Researcher: The target is a DUF1018 domain-containing protein from Epsilonproteobacteria: MKKNNQALDKYSILIKQILALYYSGCYINNKELQKLAKNIGIETDLTDRETMFKKILTVAIKEQKEVKFFKEISKLLKQRFDEYAKLANDYPNSNQIIKEWMHKLKSTDLLIKQRVAQSLKGRYE

The starting nanobody, numbered sequentially, is: QVQLVESGGGLVQAGDSLRLSCAASGRTESLLDMGWFRQAPGKERERVASIYLDLDFIDYADSVKGRFTISRDNAKRTLYLQMNTLKPEDTAVYYCAALDYKDNVYWGQGTQVTVSS

The predicted pose of the binder on its target:
């Protein structure tokens, strides 16, 4: 049984959640994924998002950078949340869809934090 | 390469408050996670509260939610645990712990908290 496949499986729900942001203001495109990977020292080619995401996460797990990778994703989600919060305040009469996007960003960020925390708890013993 | 020193424990009465401190030194910039654990006599050590440094995320054991607050002063590299409304079942040795990027775990020596009824 290959160790990398088991390590990636523990993030399978999170992977699906992040990839499911793909339409709406919450979408993370392949260029953004490449930048997130570069920020943690992982080089990758531009391909389809699902392939890129799984490859980046596989390398990040091998190099013990998966927490850093999820931190970069969380930063991007928070930045977009803050931008949408400002936009929602600027256009109060037409902000329902923006508020829906903000909820998706927050719930995805919470799932990231919960799954990473669960992974880290096991390392204490 | 990381040293943790707890302080602030003591003997208090039920309903009292205490504030524990954990001074961290060494290569603390490599830490992913810091937290408080406790071990009562005859029981396994349990996590009380954690702060996930790179995720800006805090987690509490159910038994202490609403009563305990974890916080950190980055400038002083000090982790705190504010314990309010203390109960006899909170009696334990409290340990500060940390985890780095390489899966090294660091423990303090512990500080005794005793809550009398």
């Amino acid at each position: 049984m290959k160790k990398n496949n088991q390590a990636l499986d523990k993030y399978s729900i999170l992977i699906k959640q992040i990839l499911a942001l793909y339409y709406s203001g919450c979408y993370i495109n392949n260029k953004e994924l490449q930048k997130l990977a570069k920020n943690i020292g992982i080089e990758t080619d531009l391909t389809d998002r699902e392939t890129m995401f799984k490859k980046i996460l596989t390398v990040a797990i091998k190099e013990q950078k998966e927490v850093k990778f999820f931190k970069e994703i969380s930063k991007l989600l928070k930045q977009r949340f803050d931008e949408y919060a400002k936009l929602a305040n600027d256009y109060p009469n037409s902000n329902q869809i923006i508020k829906e996007w903000m909820h998706k960003l927050k719930s995805t960020d919470l799932l990231i934090k919960q799954r990473v925390a669960q992974s880290l708890k096991g390392r204490y013993e | 390469q990381v040293q943790l020193v707890e302080s602030g424990g003591g003997l208090v009465q039920a309903g009292d408050s205490l504030r524990l401190s954990c001074a961290a030194s060494g290569r603390t910039e490599s830490l992913l996670d810091m937290g408080w654990f406790r071990q009562a006599p005859g029981k396994e050590r349990e996590r009380v509260a954690s702060i996930y440094l790179d995720l800006d995320f805090i987690d509490y054991a159910d038994s202490v939610k609403g009563r305990f607050t974890i916080s950190r002063d980055n400038a002083k590299r000090t982790l705190y645990l504010q314990m309010n409304t203390l109960k006899p079942e909170d009696t334990a040795v409290y340990y500060c712990a940390a985890l780095d990027y390489k899966d090294n775990v660091y423990w303090g020596q512990g500080t005794q908290v005793t809550v009398s009824s």

Where does it sit?

Modeller: On a mostly helical, lysine-rich surface. CDR2 lies against target Lys71 and residues 113 to 121, while CDR1, CDR3 and the framework surround target Tyr124. These structures and binding effects, however believable, are computed rather than measured.

Researcher: Would the binder substitutions leucine 32 to tyrosine and leucine 55 to threonine mature affinity?

Modeller: No, predicted affinity erodes sharply. The leucines pack against target Val67 and against Lys71, Lys113 and Val116, respectively. The variant has no reliable pose, and either change could be responsible.

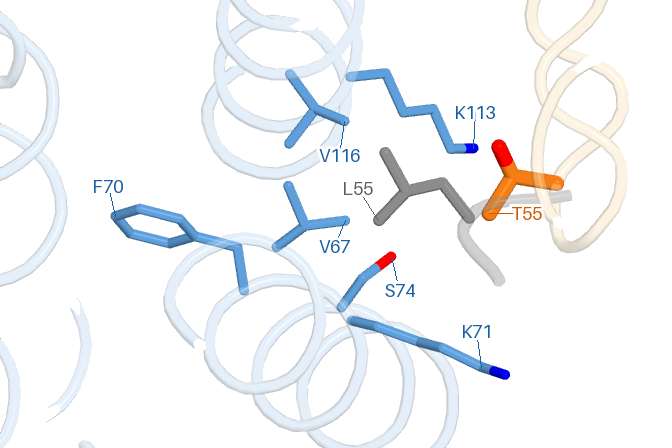
Leucine 55 to threonine near target Lys71, Lys113 and Val116, with the old side chain gray, the new orange and the target blue. The close-ups each come from a single predicted structure, whose polar contacts are dashed; the text follows the consensus of the predictions, so the two can differ.

Researcher: With aspartate 56 to tryptophan and tyrosine 101 to leucine, does the binder hold on differently?

Modeller: Yes, its predicted hold is far weaker. Binder Asp56 only grazes target Lys113, and Tyr101 rests against target Lys68. Without a dependable new pose, the cause is unclear.

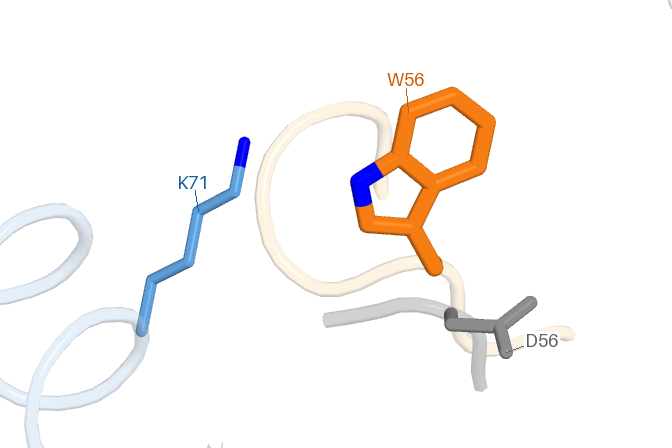
Aspartate 56 to tryptophan near target Lys71.

Researcher: Does aspartate 54 to leucine leave binding unchanged?

Modeller: No, predicted binding goes up, making this the working design. This CDR2 position gives up a salt bridge to target Lys71 but packs against both that lysine and Val67. Covering nonpolar surface apparently outweighs the charge pair.

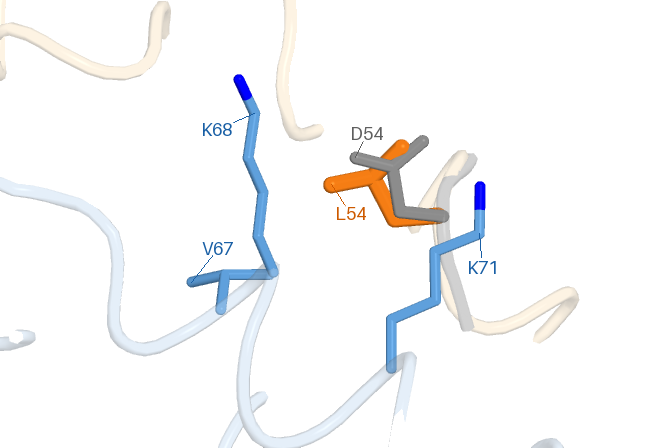
Aspartate 54 to leucine beside target Val67, Lys68 and Lys71.

Researcher: Does leucine 99 to phenylalanine make the association less stable?

Modeller: Yes, much less stable in the prediction. In CDR3, Leu99 nestles against target Leu120, Arg123 and Tyr124, with a backbone hydrogen bond to the tyrosine. No convincing pose remains, perhaps because a rigid ring cannot fit there.

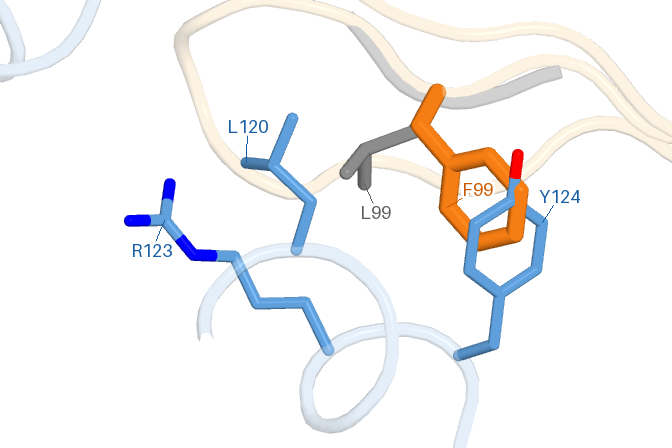
Leucine 99 to phenylalanine, overlaid on the earlier pose, by target Leu120, Arg123 and Tyr124.

Researcher: Would leucine 32 to isoleucine with aspartate 59 to threonine mature affinity?

Modeller: No, predicted affinity falls steeply. Binder Leu32 now spans target Val67 and Leu120, and Asp59 pairs with target Lys121. Threonine cannot make that salt bridge, but with no settled pose I cannot separate the effects.

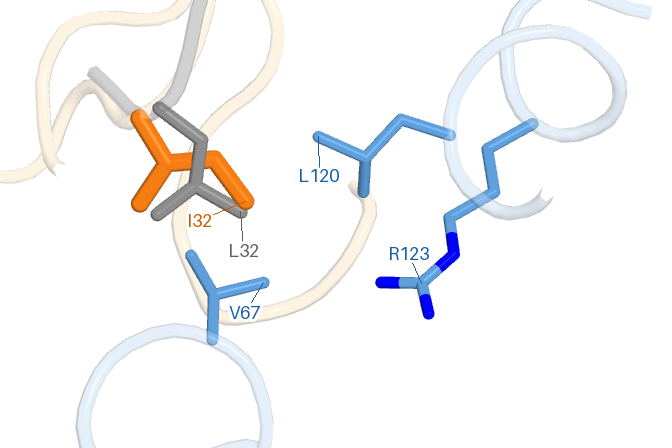
Leucine 32 to isoleucine near target Val67, Leu120 and Arg123.

Researcher: Do aspartate 33 to serine and valine 105 to isoleucine alter the hold?

Modeller: Yes, the predicted hold weakens. In CDR1, serine keeps a hydrogen bond to target Tyr124, trading packing for an additional backbone bond. Position 105 touches that tyrosine either way. Binder Trp107 loses contact with it, while binder Tyr52 gains target Lys121.

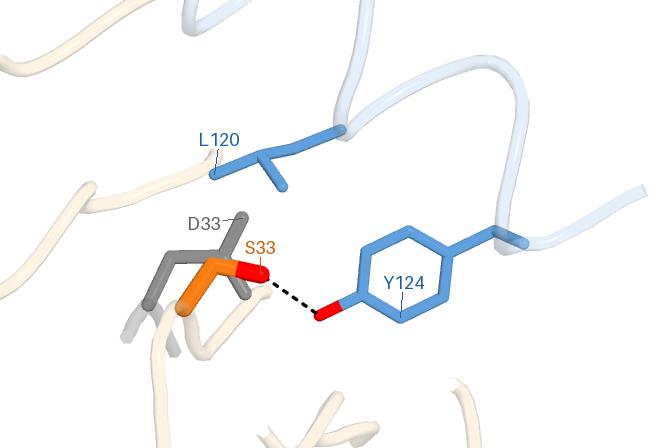
Aspartate 33 to serine beside target Leu120 and Tyr124.

Researcher: Does aspartate 33 to serine with tyrosine 101 to glutamate leave binding unchanged?

Modeller: No, predicted binding rises, and both enter the working design. Binder Tyr101 only brushes target Gln64 by this point, whereas glutamate forms a salt bridge with target Lys68. Serine's contacts repeat, as do the shifts at binder Tyr52 and Trp107, suggesting that isoleucine contributed to the previous loss.

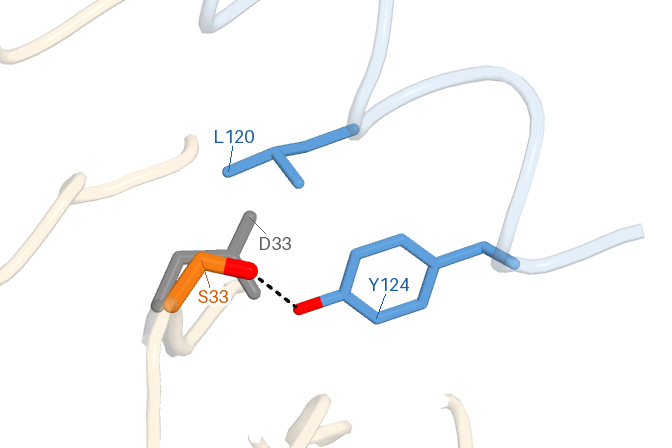
Aspartate 33 to serine with target Leu120 and Tyr124.

Researcher: Do methionine 34 to alanine and leucine 54 to glutamine destabilize the association?

Modeller: Yes, heavily, as modelled. Binder Met34 scarcely meets target Tyr124, and Leu54 covers target Val67, but neither replacement keeps a steady contact. The pose shifts, pulling binder Leu32 off target Val67 and binder Leu55 off target Lys113. Lost nonpolar contact or disturbed nanobody packing could explain it.

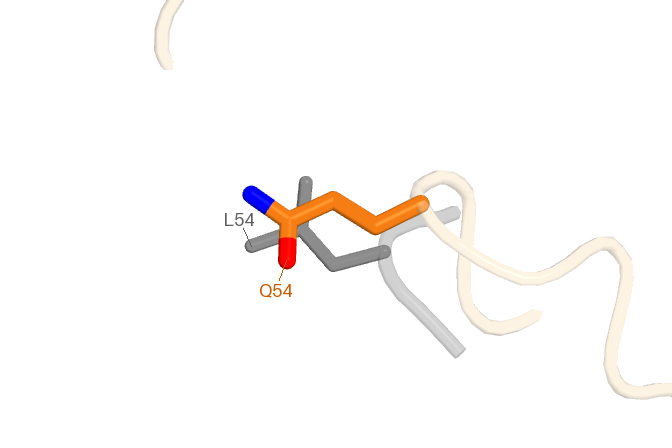
Leucine 54 to glutamine, with the old binder overlaid on the new pose and no target residue near enough to draw.

Researcher: Would leucine 54 to aspartate with glutamate 101 to tyrosine mature affinity?

Modeller: No, predicted affinity erodes. These reversions restore the salt bridge to target Lys71 but sacrifice the one to Lys68 and position 54's packing on Val67. Binder Leu32, Tyr52 and Leu99 also lose contacts. Serine 33 without those partners appears insufficient.

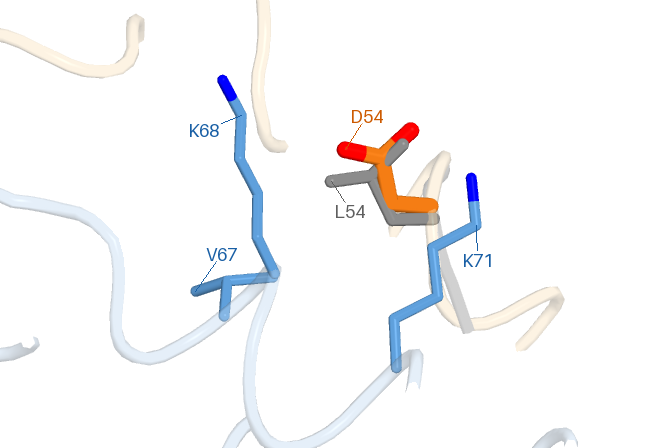
Leucine 54 to aspartate beside target Val67, Lys68 and Lys71.

Researcher: Do leucine 54 to methionine and phenylalanine 57 to isoleucine change the hold?

Modeller: Yes, it is predicted to loosen greatly. Methionine reaches beyond target Val67 to Lys68 and Lys71. Isoleucine keeps target Lys113 and Ala117 but loses Gln114, and binder Tyr52 leaves target Lys121. The missing ring may matter, though this trial does not isolate it.

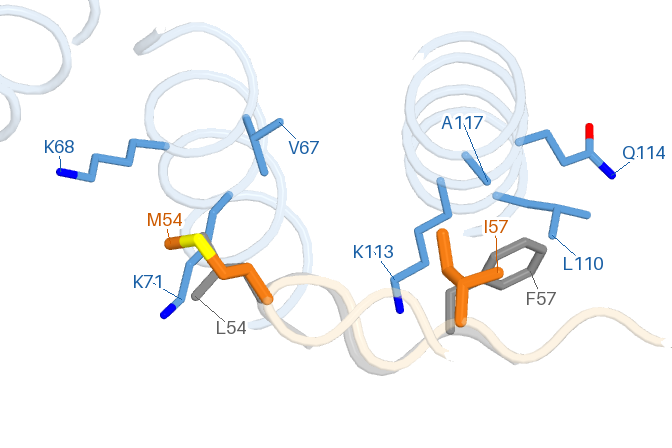
Phenylalanine 57 to isoleucine and leucine 54 to methionine, near target Val67, Lys71, Lys113 and Ala117.

Researcher: Does leucine 32 to isoleucine with leucine 55 to phenylalanine leave binding unchanged?

Modeller: No, predicted binding goes down. Phenylalanine adds target Phe70 and Ile112 to leucine's contacts, but isoleucine loses Val67 and keeps only Leu120. Binder Ser33 gains packing, while Tyr52 loses target Lys121 and Leu99 its backbone bond. Extra contact in one spot may unsettle others.

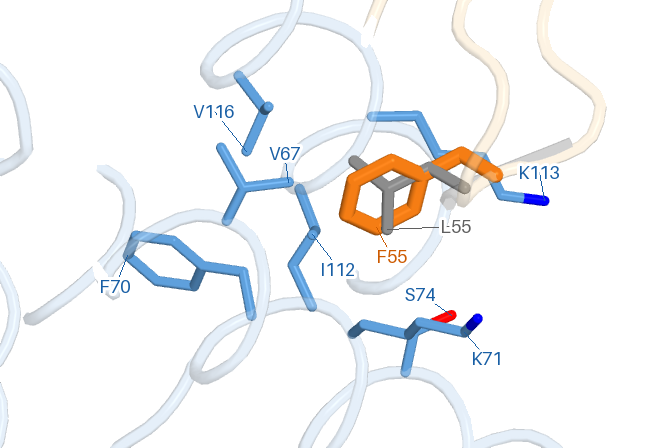
Leucine 55 to phenylalanine among target Phe70, Lys71, Ile112, Lys113 and Val116.

Researcher: Does glycine 35 to lysine make the association less stable?

Modeller: Yes, the computed loss is large. The glycine sits at the edge of target Tyr124, and the variant finds no trustworthy pose. A long, positive side chain probably crowds that spot or repels target Lys121.

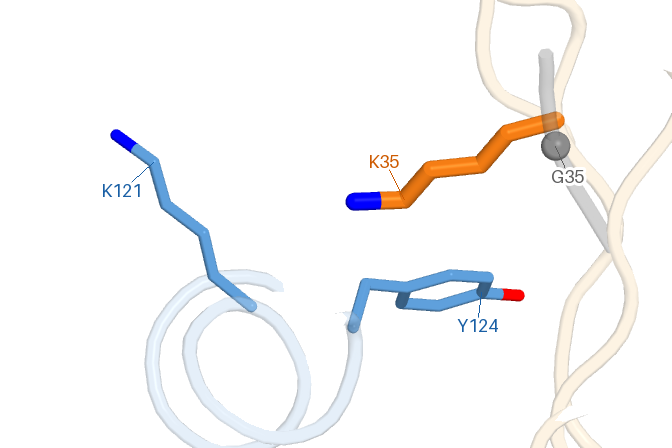
Glycine 35 to lysine near target Lys121 and Tyr124.

Researcher: Would serine 33 to proline with tyrosine 52 to isoleucine mature affinity?

Modeller: No, predicted affinity drops sharply, with no credible pose. Proline lacks the hydroxyl and backbone NH that serine can offer target Tyr124. Isoleucine replaces a ring covering target Ala117, Leu120 and Lys121. Either could hurt.

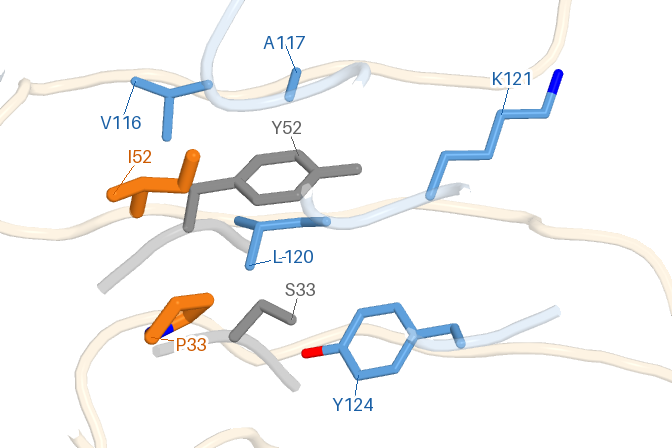
Tyrosine 52 to isoleucine and serine 33 to proline, near target Ala117, Leu120, Lys121 and Tyr124.

Researcher: Do leucine 54 to valine and valine 105 to tyrosine affect the hold?

Modeller: Yes, the predicted hold is far poorer, and the pose uncertain. Valine may fall short of target Val67, which leucine reaches, or the new tyrosine may crowd target Tyr124 where valine fits.

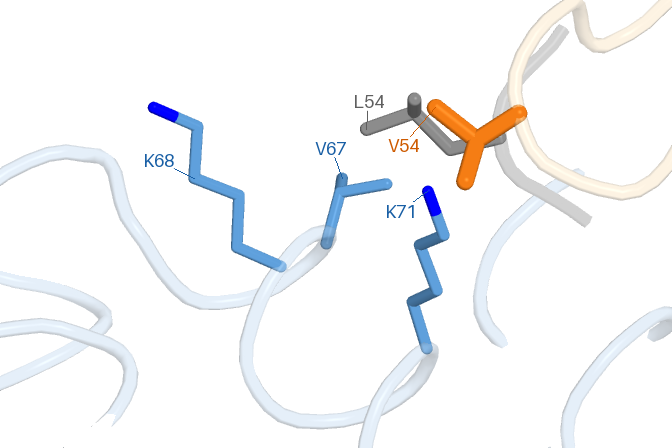
Leucine 54 to valine, overlaid on the earlier pose, by target Val67, Lys68 and Lys71.

Researcher: Does glutamate 101 to serine leave binding unchanged?

Modeller: Yes, essentially unchanged in the prediction, so glutamate stays. Serine loses the salt bridge to target Lys68 and merely skims Gln64. That bridge seems dispensable, so the earlier gain may owe something to removing tyrosine.

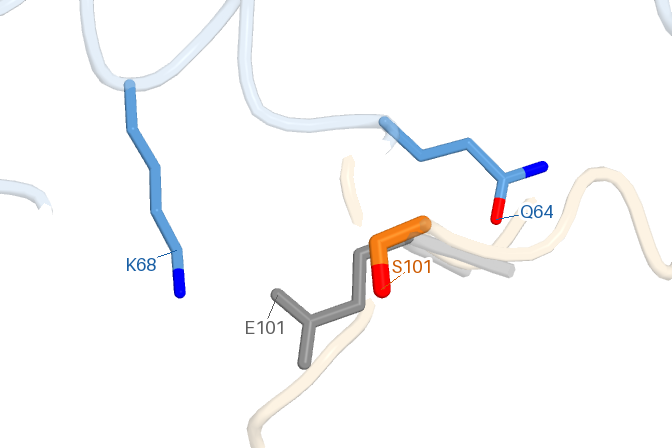
Glutamate 101 to serine near target Gln64 and Lys68.

Researcher: Do phenylalanine 57 to tyrosine and aspartate 103 to serine destabilize the association?

Modeller: No, it is predicted to become more stable, and both join the working design. Tyrosine preserves the ring's packing on target Lys113, Gln114 and Ala117. Serine replaces a salt bridge to target Arg123 with a hydrogen bond. These contacts do not clearly explain the gain.

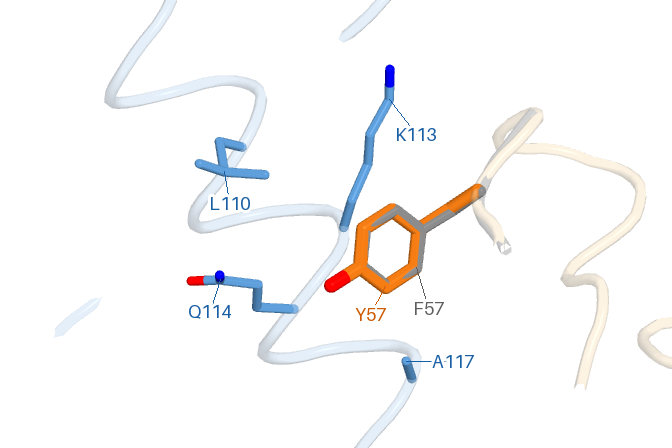
Phenylalanine 57 to tyrosine against target Lys113, Gln114 and Ala117.

Researcher: Would tyrosine 57 to histidine with glutamate 101 to aspartate mature affinity?

Modeller: No, predicted affinity erodes badly, leaving no clear pose. Histidine offers a smaller, more polar ring to target Lys113, Gln114 and Ala117, and aspartate has less reach toward Lys68. Since position 101 tolerates serine, I suspect histidine, without proof.

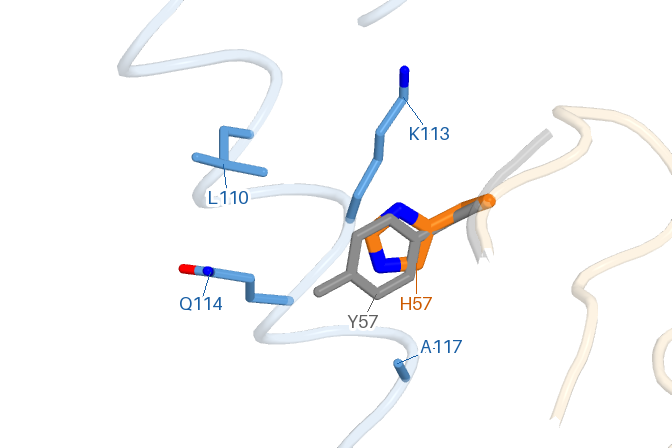
Tyrosine 57 to histidine, overlaid on the earlier pose, by target Lys113, Gln114 and Ala117.

Researcher: Which design is best overall?

Modeller: The one carrying Ser33, Leu54, Tyr57, Glu101 and Ser103. Its predicted binding is far better than the start's, with moderate confidence in the interface. Its sequence is: QVQLVESGGGLVQAGDSLRLSCAASGRTESLLSMGWFRQAPGKERERVASIYLLLDYIDYADSVKGRFTISRDNAKRTLYLQMNTLKPEDTAVYYCAALDEKSNVYWGQGTQVTVSS

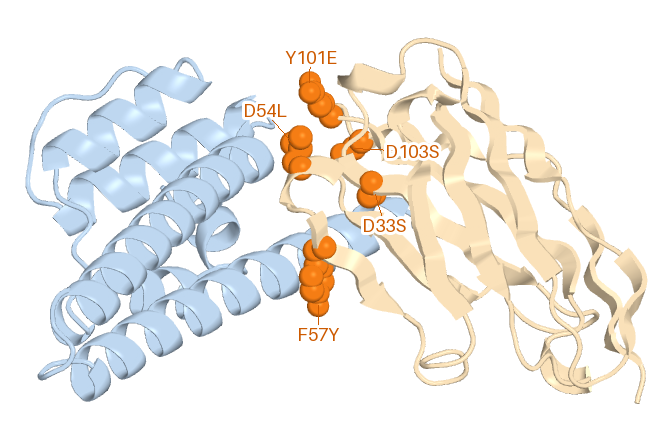
The final complex, target pale blue and binder pale orange, with changed side chains as orange spheres.

Researcher: What does this target want from a binder?

Modeller: The predictions favor a close fit around target Tyr124, with hydrogen bonds from binder position 33 and packing from Phe37, Ala97, Leu99 and Val105. They favor binder leucines at 32, 54 and 55 over the nonpolar surface of target Val67, Lys71, Val116 and Leu120, and large aromatic rings at 52 and 57 along the helix bearing target Ala117. Several of these preferences rest on paired substitutions, so they are tentative.

Although the site is positively charged, salt bridges appear negotiable: binder position 54 does better with leucine, and 101 and 103 accept serine, though Asp59 stays paired with target Lys121. Above all, the predictions argue against added bulk beside target Tyr124, particularly lysine at binder position 35 or phenylalanine at 99.